Student: The target is a phosphopantetheine-binding protein from Enterococcus, with this sequence: MICGLFEEILRIKQVGIDDDFFELGGHSLKAVQLANGISKFSGVKVPLSDILQEKNARSLAEKVKESIAEGSLVLDSIEIVDDEEL

The starting minibinder is: SPYLDAIFDELVDLIAKLIKGFYALDDPDVDIDEIKKKLRRLKKVIKKGEDYAENNLADDDEDKDNLEFATDNAKDMRQKVKKKIKKKEKALSQ

Structure prediction before any mutation:
Amino acid sequence: MICGLFEEILRIKQVGIDDDFFELGGHSLKAVQLANGISKFSGVKVPLSDILQEKNARSLAEKVKESIAEGSLVLDSIEIVDDEEL
Amino acid sequence: SPYLDAIFDELVDLIAKLIKGFYALDDPDVDIDEIKKKLRRLKKVIKKGEDYAENNLADDDEDKDNLEFATDNAKDMRQKVKKKIKKKEKALSQ
């Protein structure tokens, strides 16, 4: 359960499924730990961007569920943009 | 380490700003050059993180694992935004 990861990483009790990770005291390293932890737990890649956009356990769980249903592919578009200026 | 924490902070901050930039590219009034500046800064911070991980962290260090996860995510975000900029610039030139 993602709420359990919130509780473990933030070192707090009683995280609700609609509680915002960042309002509960999450910050950059903890956000990385959360995304990496969910990815390892679920067996599918959960991008850090999902943490930054979804923010709560309910929406993250739904995103993970969608990813599991689609399989474990983590490859995005392979178009490599060559970048002399960027 | 305060240095490592700052790398995590800047990676996440730039990823968050680039997420906003990704959606802003749908707006015809978007400042593409400002988004490109963030892409270039993120490229530099990625290298800083990769160098730190290689030179200062053991292979089994939890911090190394997390930093590599963060830099990989940053690279993915850069490619996603670069692709959308390229598509938009092609559309504008047609």

Tutor: Every structure and outcome here is predicted, and none comes from measurement.

Student: What does Q to M at position 79 of the binder do?

Tutor: The design ranks about the same, so Q79 stays. This helix 3 glutamine hydrogen-bonds to the backbone of target V81, while methionine finds no lasting contact. That bond seems to add little.

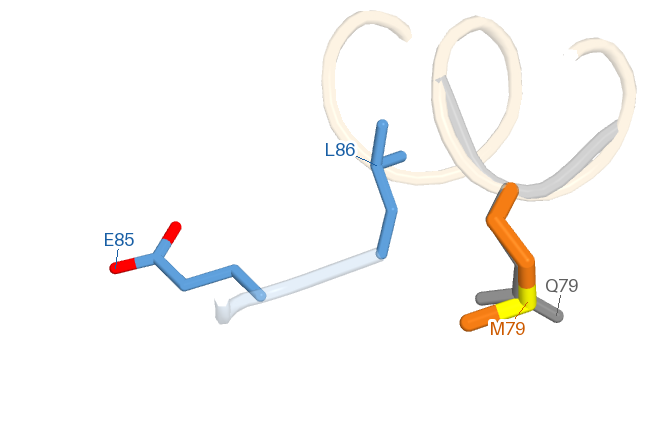
Q to M at position 79, with the old binder overlaid on the new pose: old side chain gray, new one orange, target E85 and L86 blue. Each close-up shows one of several predicted models, with close polar atoms joined by dashes; the text goes by what most predictions agree on, which may be fewer bonds.

Student: And D to A at position 9, in helix 1?

Tutor: Predicted binding is essentially unchanged, and D9 stays. Alanine gives up the hydrogen bond to target S28 and only grazes it, so this bond also looks dispensable.

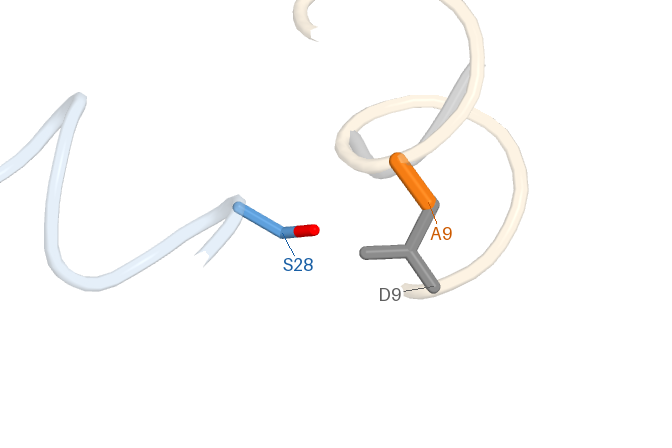
D to A at position 9, beside target S28.

Student: What about K to L at position 82, in helix 3?

Tutor: Predicted binding is stronger, making this the best design so far. Leucine loses lysine's hydrogen bond to the backbone of target V81 but still rests against target V81 and L86, and binder K83 now meets V81 too. A nonpolar side chain probably suits these hydrophobic neighbours better than a charged one.

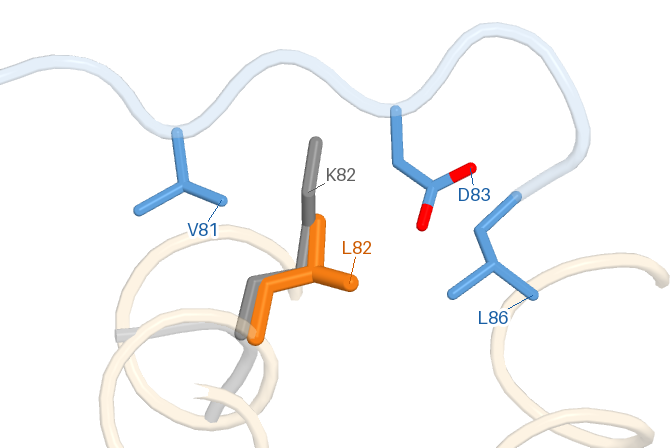
K to L at position 82, with target V81, D83 and L86.

Student: Suppose we add N to D at position 73 and K to Y at position 83?

Tutor: The design ranks higher, and both helix 3 substitutions carry forward. D73 keeps asparagine's packing and backbone hydrogen bond with target L48, adding contact with target P47 and a salt bridge to target K45. Y83 lies against target V81 as lysine does, but loses a bond to the backbone of target E79. The new charge pair is a plausible cause, though neither substitution can be credited alone.

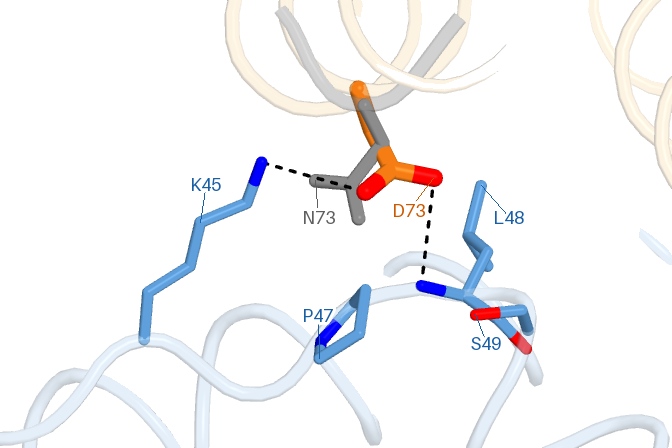
N to D at position 73, with target K45, P47, L48 and S49.

Student: How about A to I at position 16 with R to E at position 40?

Tutor: Predicted binding is far weaker, so both are dropped. In helix 1, isoleucine presses on target L52, which alanine only brushes. In helix 2, glutamate loses arginine's contact with target L86, and binder K43 and R78 lose their bonds to that residue's backbone. The target's acidic tail may repel E40, but this pair cannot separate the two effects.

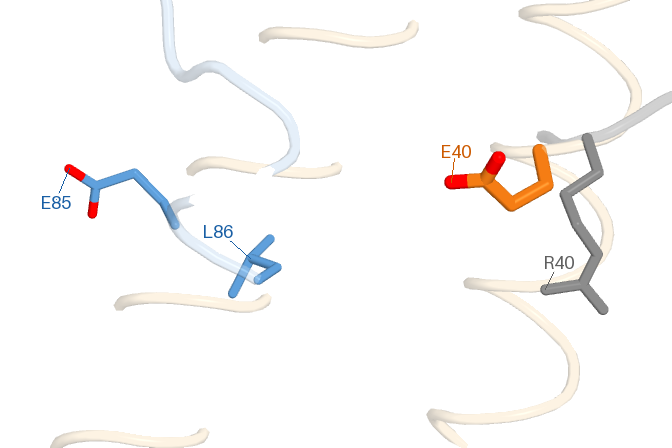
R to E at position 40, near target E85 and L86.

Student: And N to V at position 66 with F to H at position 69?

Tutor: This helix 3 pair ranks lower and is set aside. Valine touches target V32 and Q33 but cannot make asparagine's hydrogen bond to target N36. Histidine keeps phenylalanine's contacts with target A35 and N36, and bonds to N36 and the backbone of target V46. Those bonds may not repay the loss of N66 or the burial of a more polar ring.

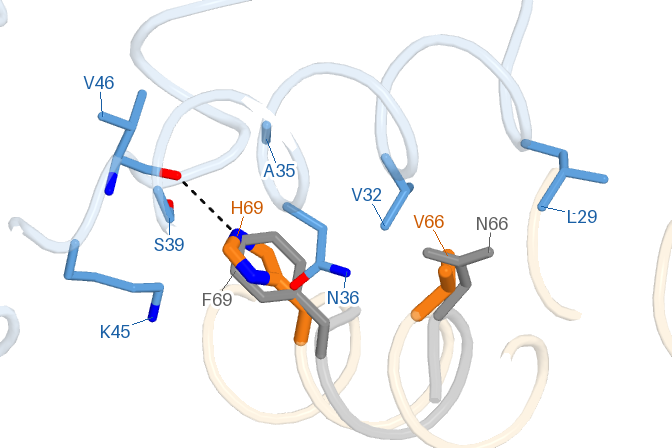
N to V at position 66 and F to H at position 69, with target V32, A35, N36 and V46.

Student: What does A to I at position 16 do alone?

Tutor: It gives a poorer predicted binder, so A16 stays. Isoleucine gains packing against target L52, but binder I19 loses its own, suggesting competition for space. The drop is smaller than with E40 included, which implies that the glutamate does additional harm.

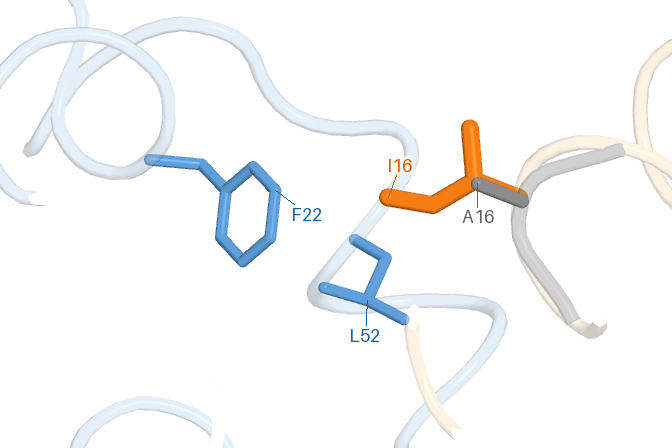
A to I at position 16, with target F22 and L52.

Student: What happens with D to K at position 73?

Tutor: It is predicted to destabilize the complex greatly, and D73 stays. Aspartate pairs with target K45, whereas lysine would bring two positive charges together. Repulsion is only an inference, since the variant has no reliable modelled pose.

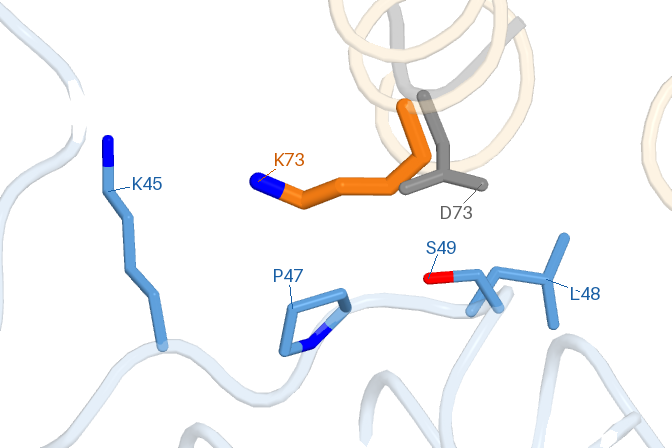
D to K at position 73, with target K45, P47, L48 and S49.

Student: And R to W at position 78, in helix 3?

Tutor: Predicted binding is weaker, so R78 remains. Tryptophan lies against target D83 and L86 but loses arginine's hydrogen bond to the L86 backbone, and binder K43 loses its bond there too. A positive hydrogen-bond donor probably suits this acidic chain end better than a large ring.

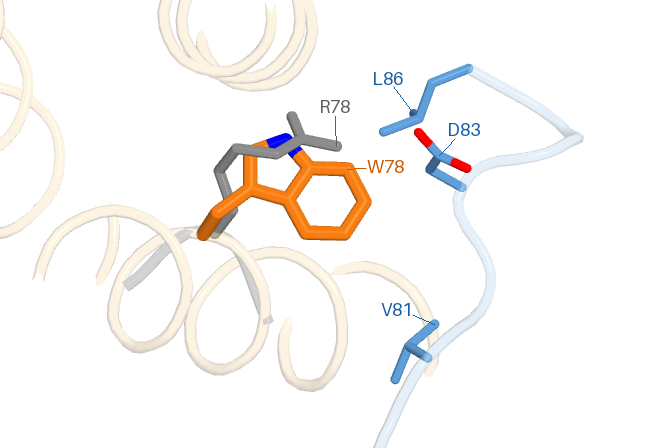
R to W at position 78, with target V81, D83 and L86.

Student: What about A to W at position 70, on the same helix?

Tutor: That design ranks far lower and is discarded. Alanine sits directly against target V32, probably leaving no room for tryptophan, although the new complex is too uncertain to show its contacts.

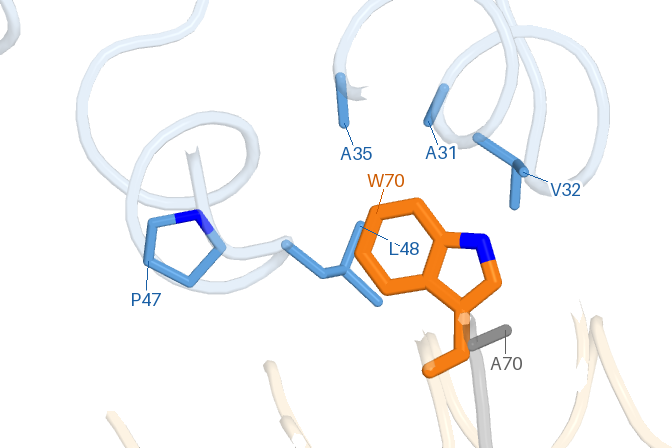
A to W at position 70, with target A31, V32, A35 and L48.

Student: How does K to F at position 36 fare?

Tutor: It makes a much poorer predicted binder, so K36 stays. This helix 2 lysine leans on target L86, and the variant cannot be placed with confidence. Losing a positive charge near the acidic tail may matter, but no new contacts are available to confirm it.

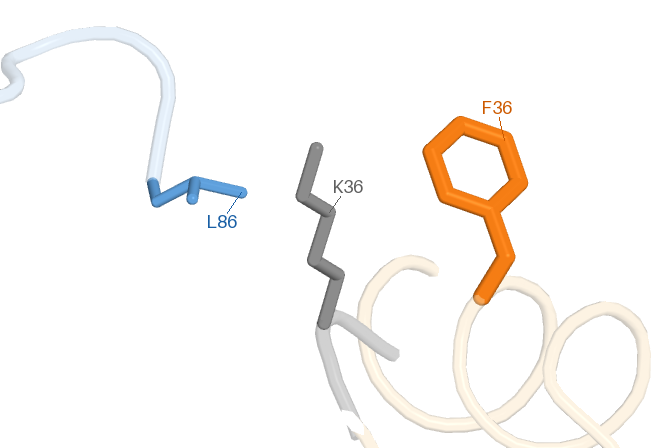
K to F at position 36, with the variant overlaid on the earlier pose beside target L86.

Student: And F to V at position 69?

Tutor: The ranking hardly moves, and F69 stays. Valine touches target V32 instead of A35 and N36, and binder D76 loses its salt bridge to target K45. An aromatic ring seems optional here.

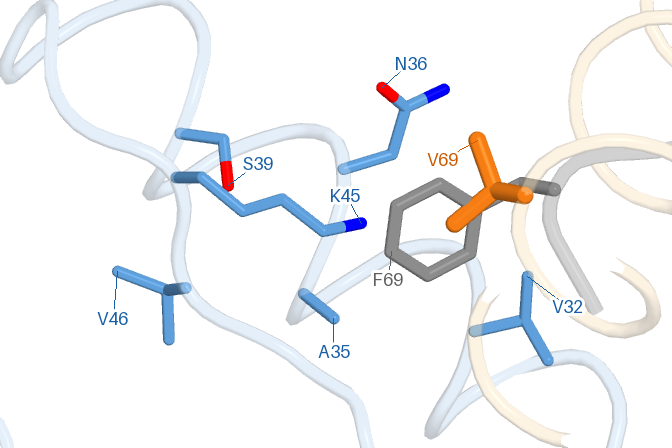
F to V at position 69, with target V32, A35, N36 and K45.

Student: What of D to N at position 73 with L to Q at position 82?

Tutor: Together they are predicted to destabilize the complex, and neither is kept. Asparagine preserves the contacts with target P47 and L48 but lacks the salt bridge to target K45. Glutamine loses leucine's hold on target V81 and L86, while binder K36, R40 and K43 also let go of L86. Either substitution could be responsible.

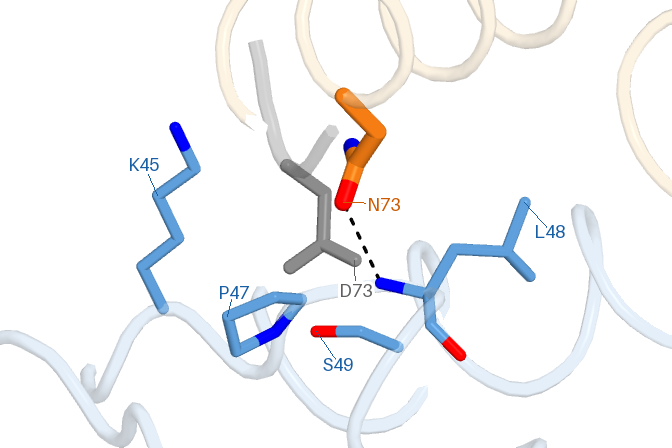
D to N at position 73, with target K45, P47, L48 and S49.

Student: What does F to M at position 69 give?

Tutor: Predicted binding is about the same, so F69 again remains. Methionine covers target V32, A35 and N36, though binder D76 loses its bridge to target K45. This patch apparently accepts several hydrophobic shapes.

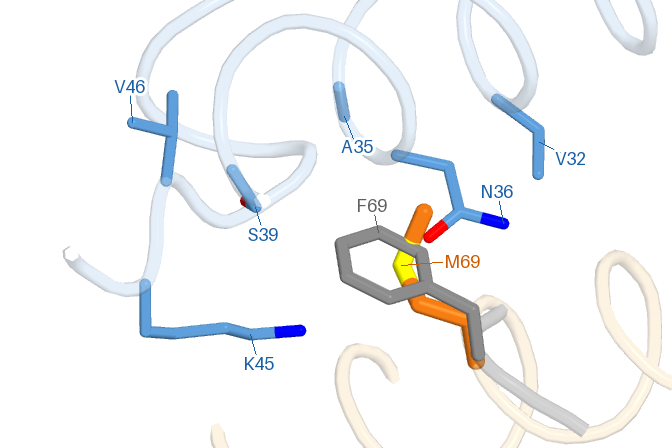
F to M at position 69, with target V32, A35, N36 and K45.

Student: And F to Y at position 69 with D to N at position 73?

Tutor: The design ranks lower and is dropped. Tyrosine keeps the ring's contacts and adds a bond to the backbone of target V46, while N73 loses target K45 and P47. Both designs that restore N73 fall behind, which points toward the charge, though neither isolates it.

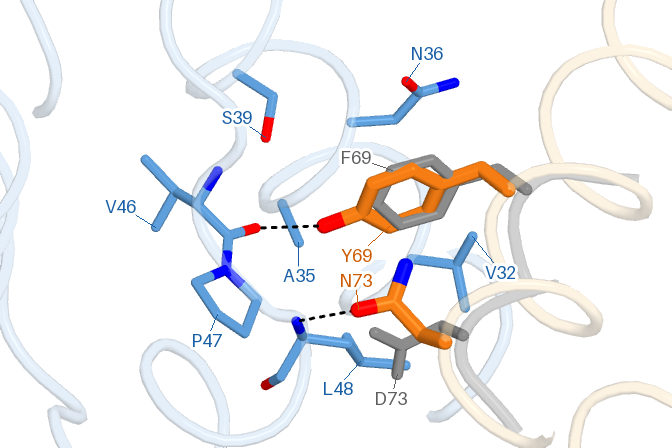
F to Y at position 69 and D to N at position 73, with target A35, N36, V46, P47 and L48.

Student: How about I to T at position 15, in helix 1?

Tutor: Predicted binding is stronger, and this becomes the best design so far. Isoleucine only skims target L48 and L52, whereas threonine settles against both. Binder V12 also reaches target L48 and binder F69 meets target K45, although binder N66 leaves target V32. The smaller side chain may let the helix sit closer.

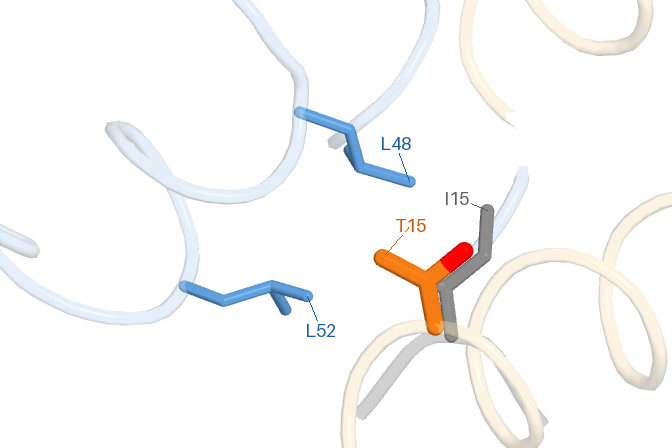
I to T at position 15, with target L48 and L52.

Student: And I to M at position 19, a turn further along?

Tutor: It ranks about level, so I19 stays. Both side chains lie against target S49, L52 and Q53, and methionine appears to offer nothing extra.

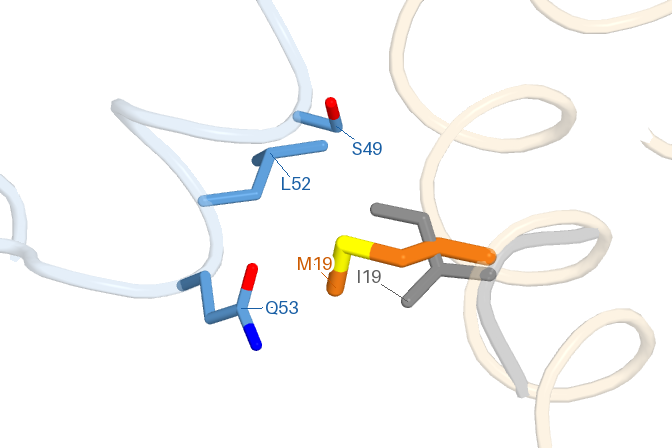
I to M at position 19, with target S49, L52 and Q53.

Student: Which design is best overall?

Tutor: The one carrying T15, D73, L82 and Y83 ranks far higher than the start and has a confidently predicted interface. Its sequence is: SPYLDAIFDELVDLTAKLIKGFYALDDPDVDIDEIKKKLRRLKKVIKKGEDYAENNLADDDEDKDNLEFATDDAKDMRQKVLYKIKKKEKALSQ

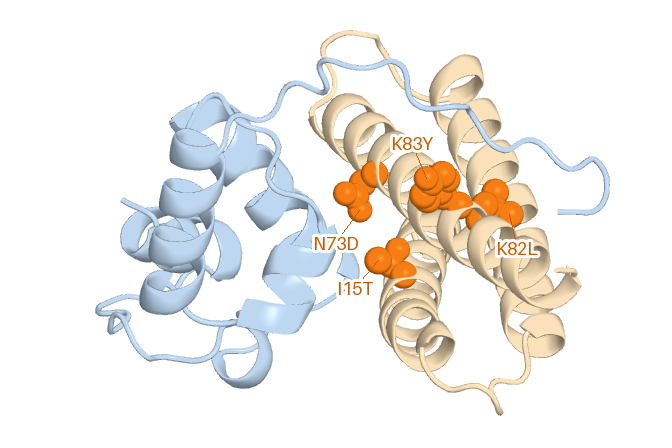
The final complex, with the target pale blue, the binder pale orange and side chains that differ from the start as orange spheres.

Student: So what does this target want from a binder?

Tutor: The predictions favor close hydrophobic packing bordered by complementary charges. On binder helix 1, F8 covers target L29 and V32, while V12, T15 and I19 gather around target L52. Compact side chains do better at positions 15 and 16.

On binder helix 3, they favor a small residue at 70, an acid at 73 facing target K45, and a hydrophobic residue at 69, where F, V and M all serve. Binder D65 and N66 supply hydrogen bonds to target N36. At the target's tail, binder L82 and Y83 cover target V81, while the binder's positive K36, R40, K43 and R78 surround target L86.

They argue against bulk at binder positions 16 and 70, a positive charge at 73, and replacing the basic residues at 36, 40 and 78 with aromatic or acidic ones. An added contact or hydrogen bond does not by itself make predicted binding stronger.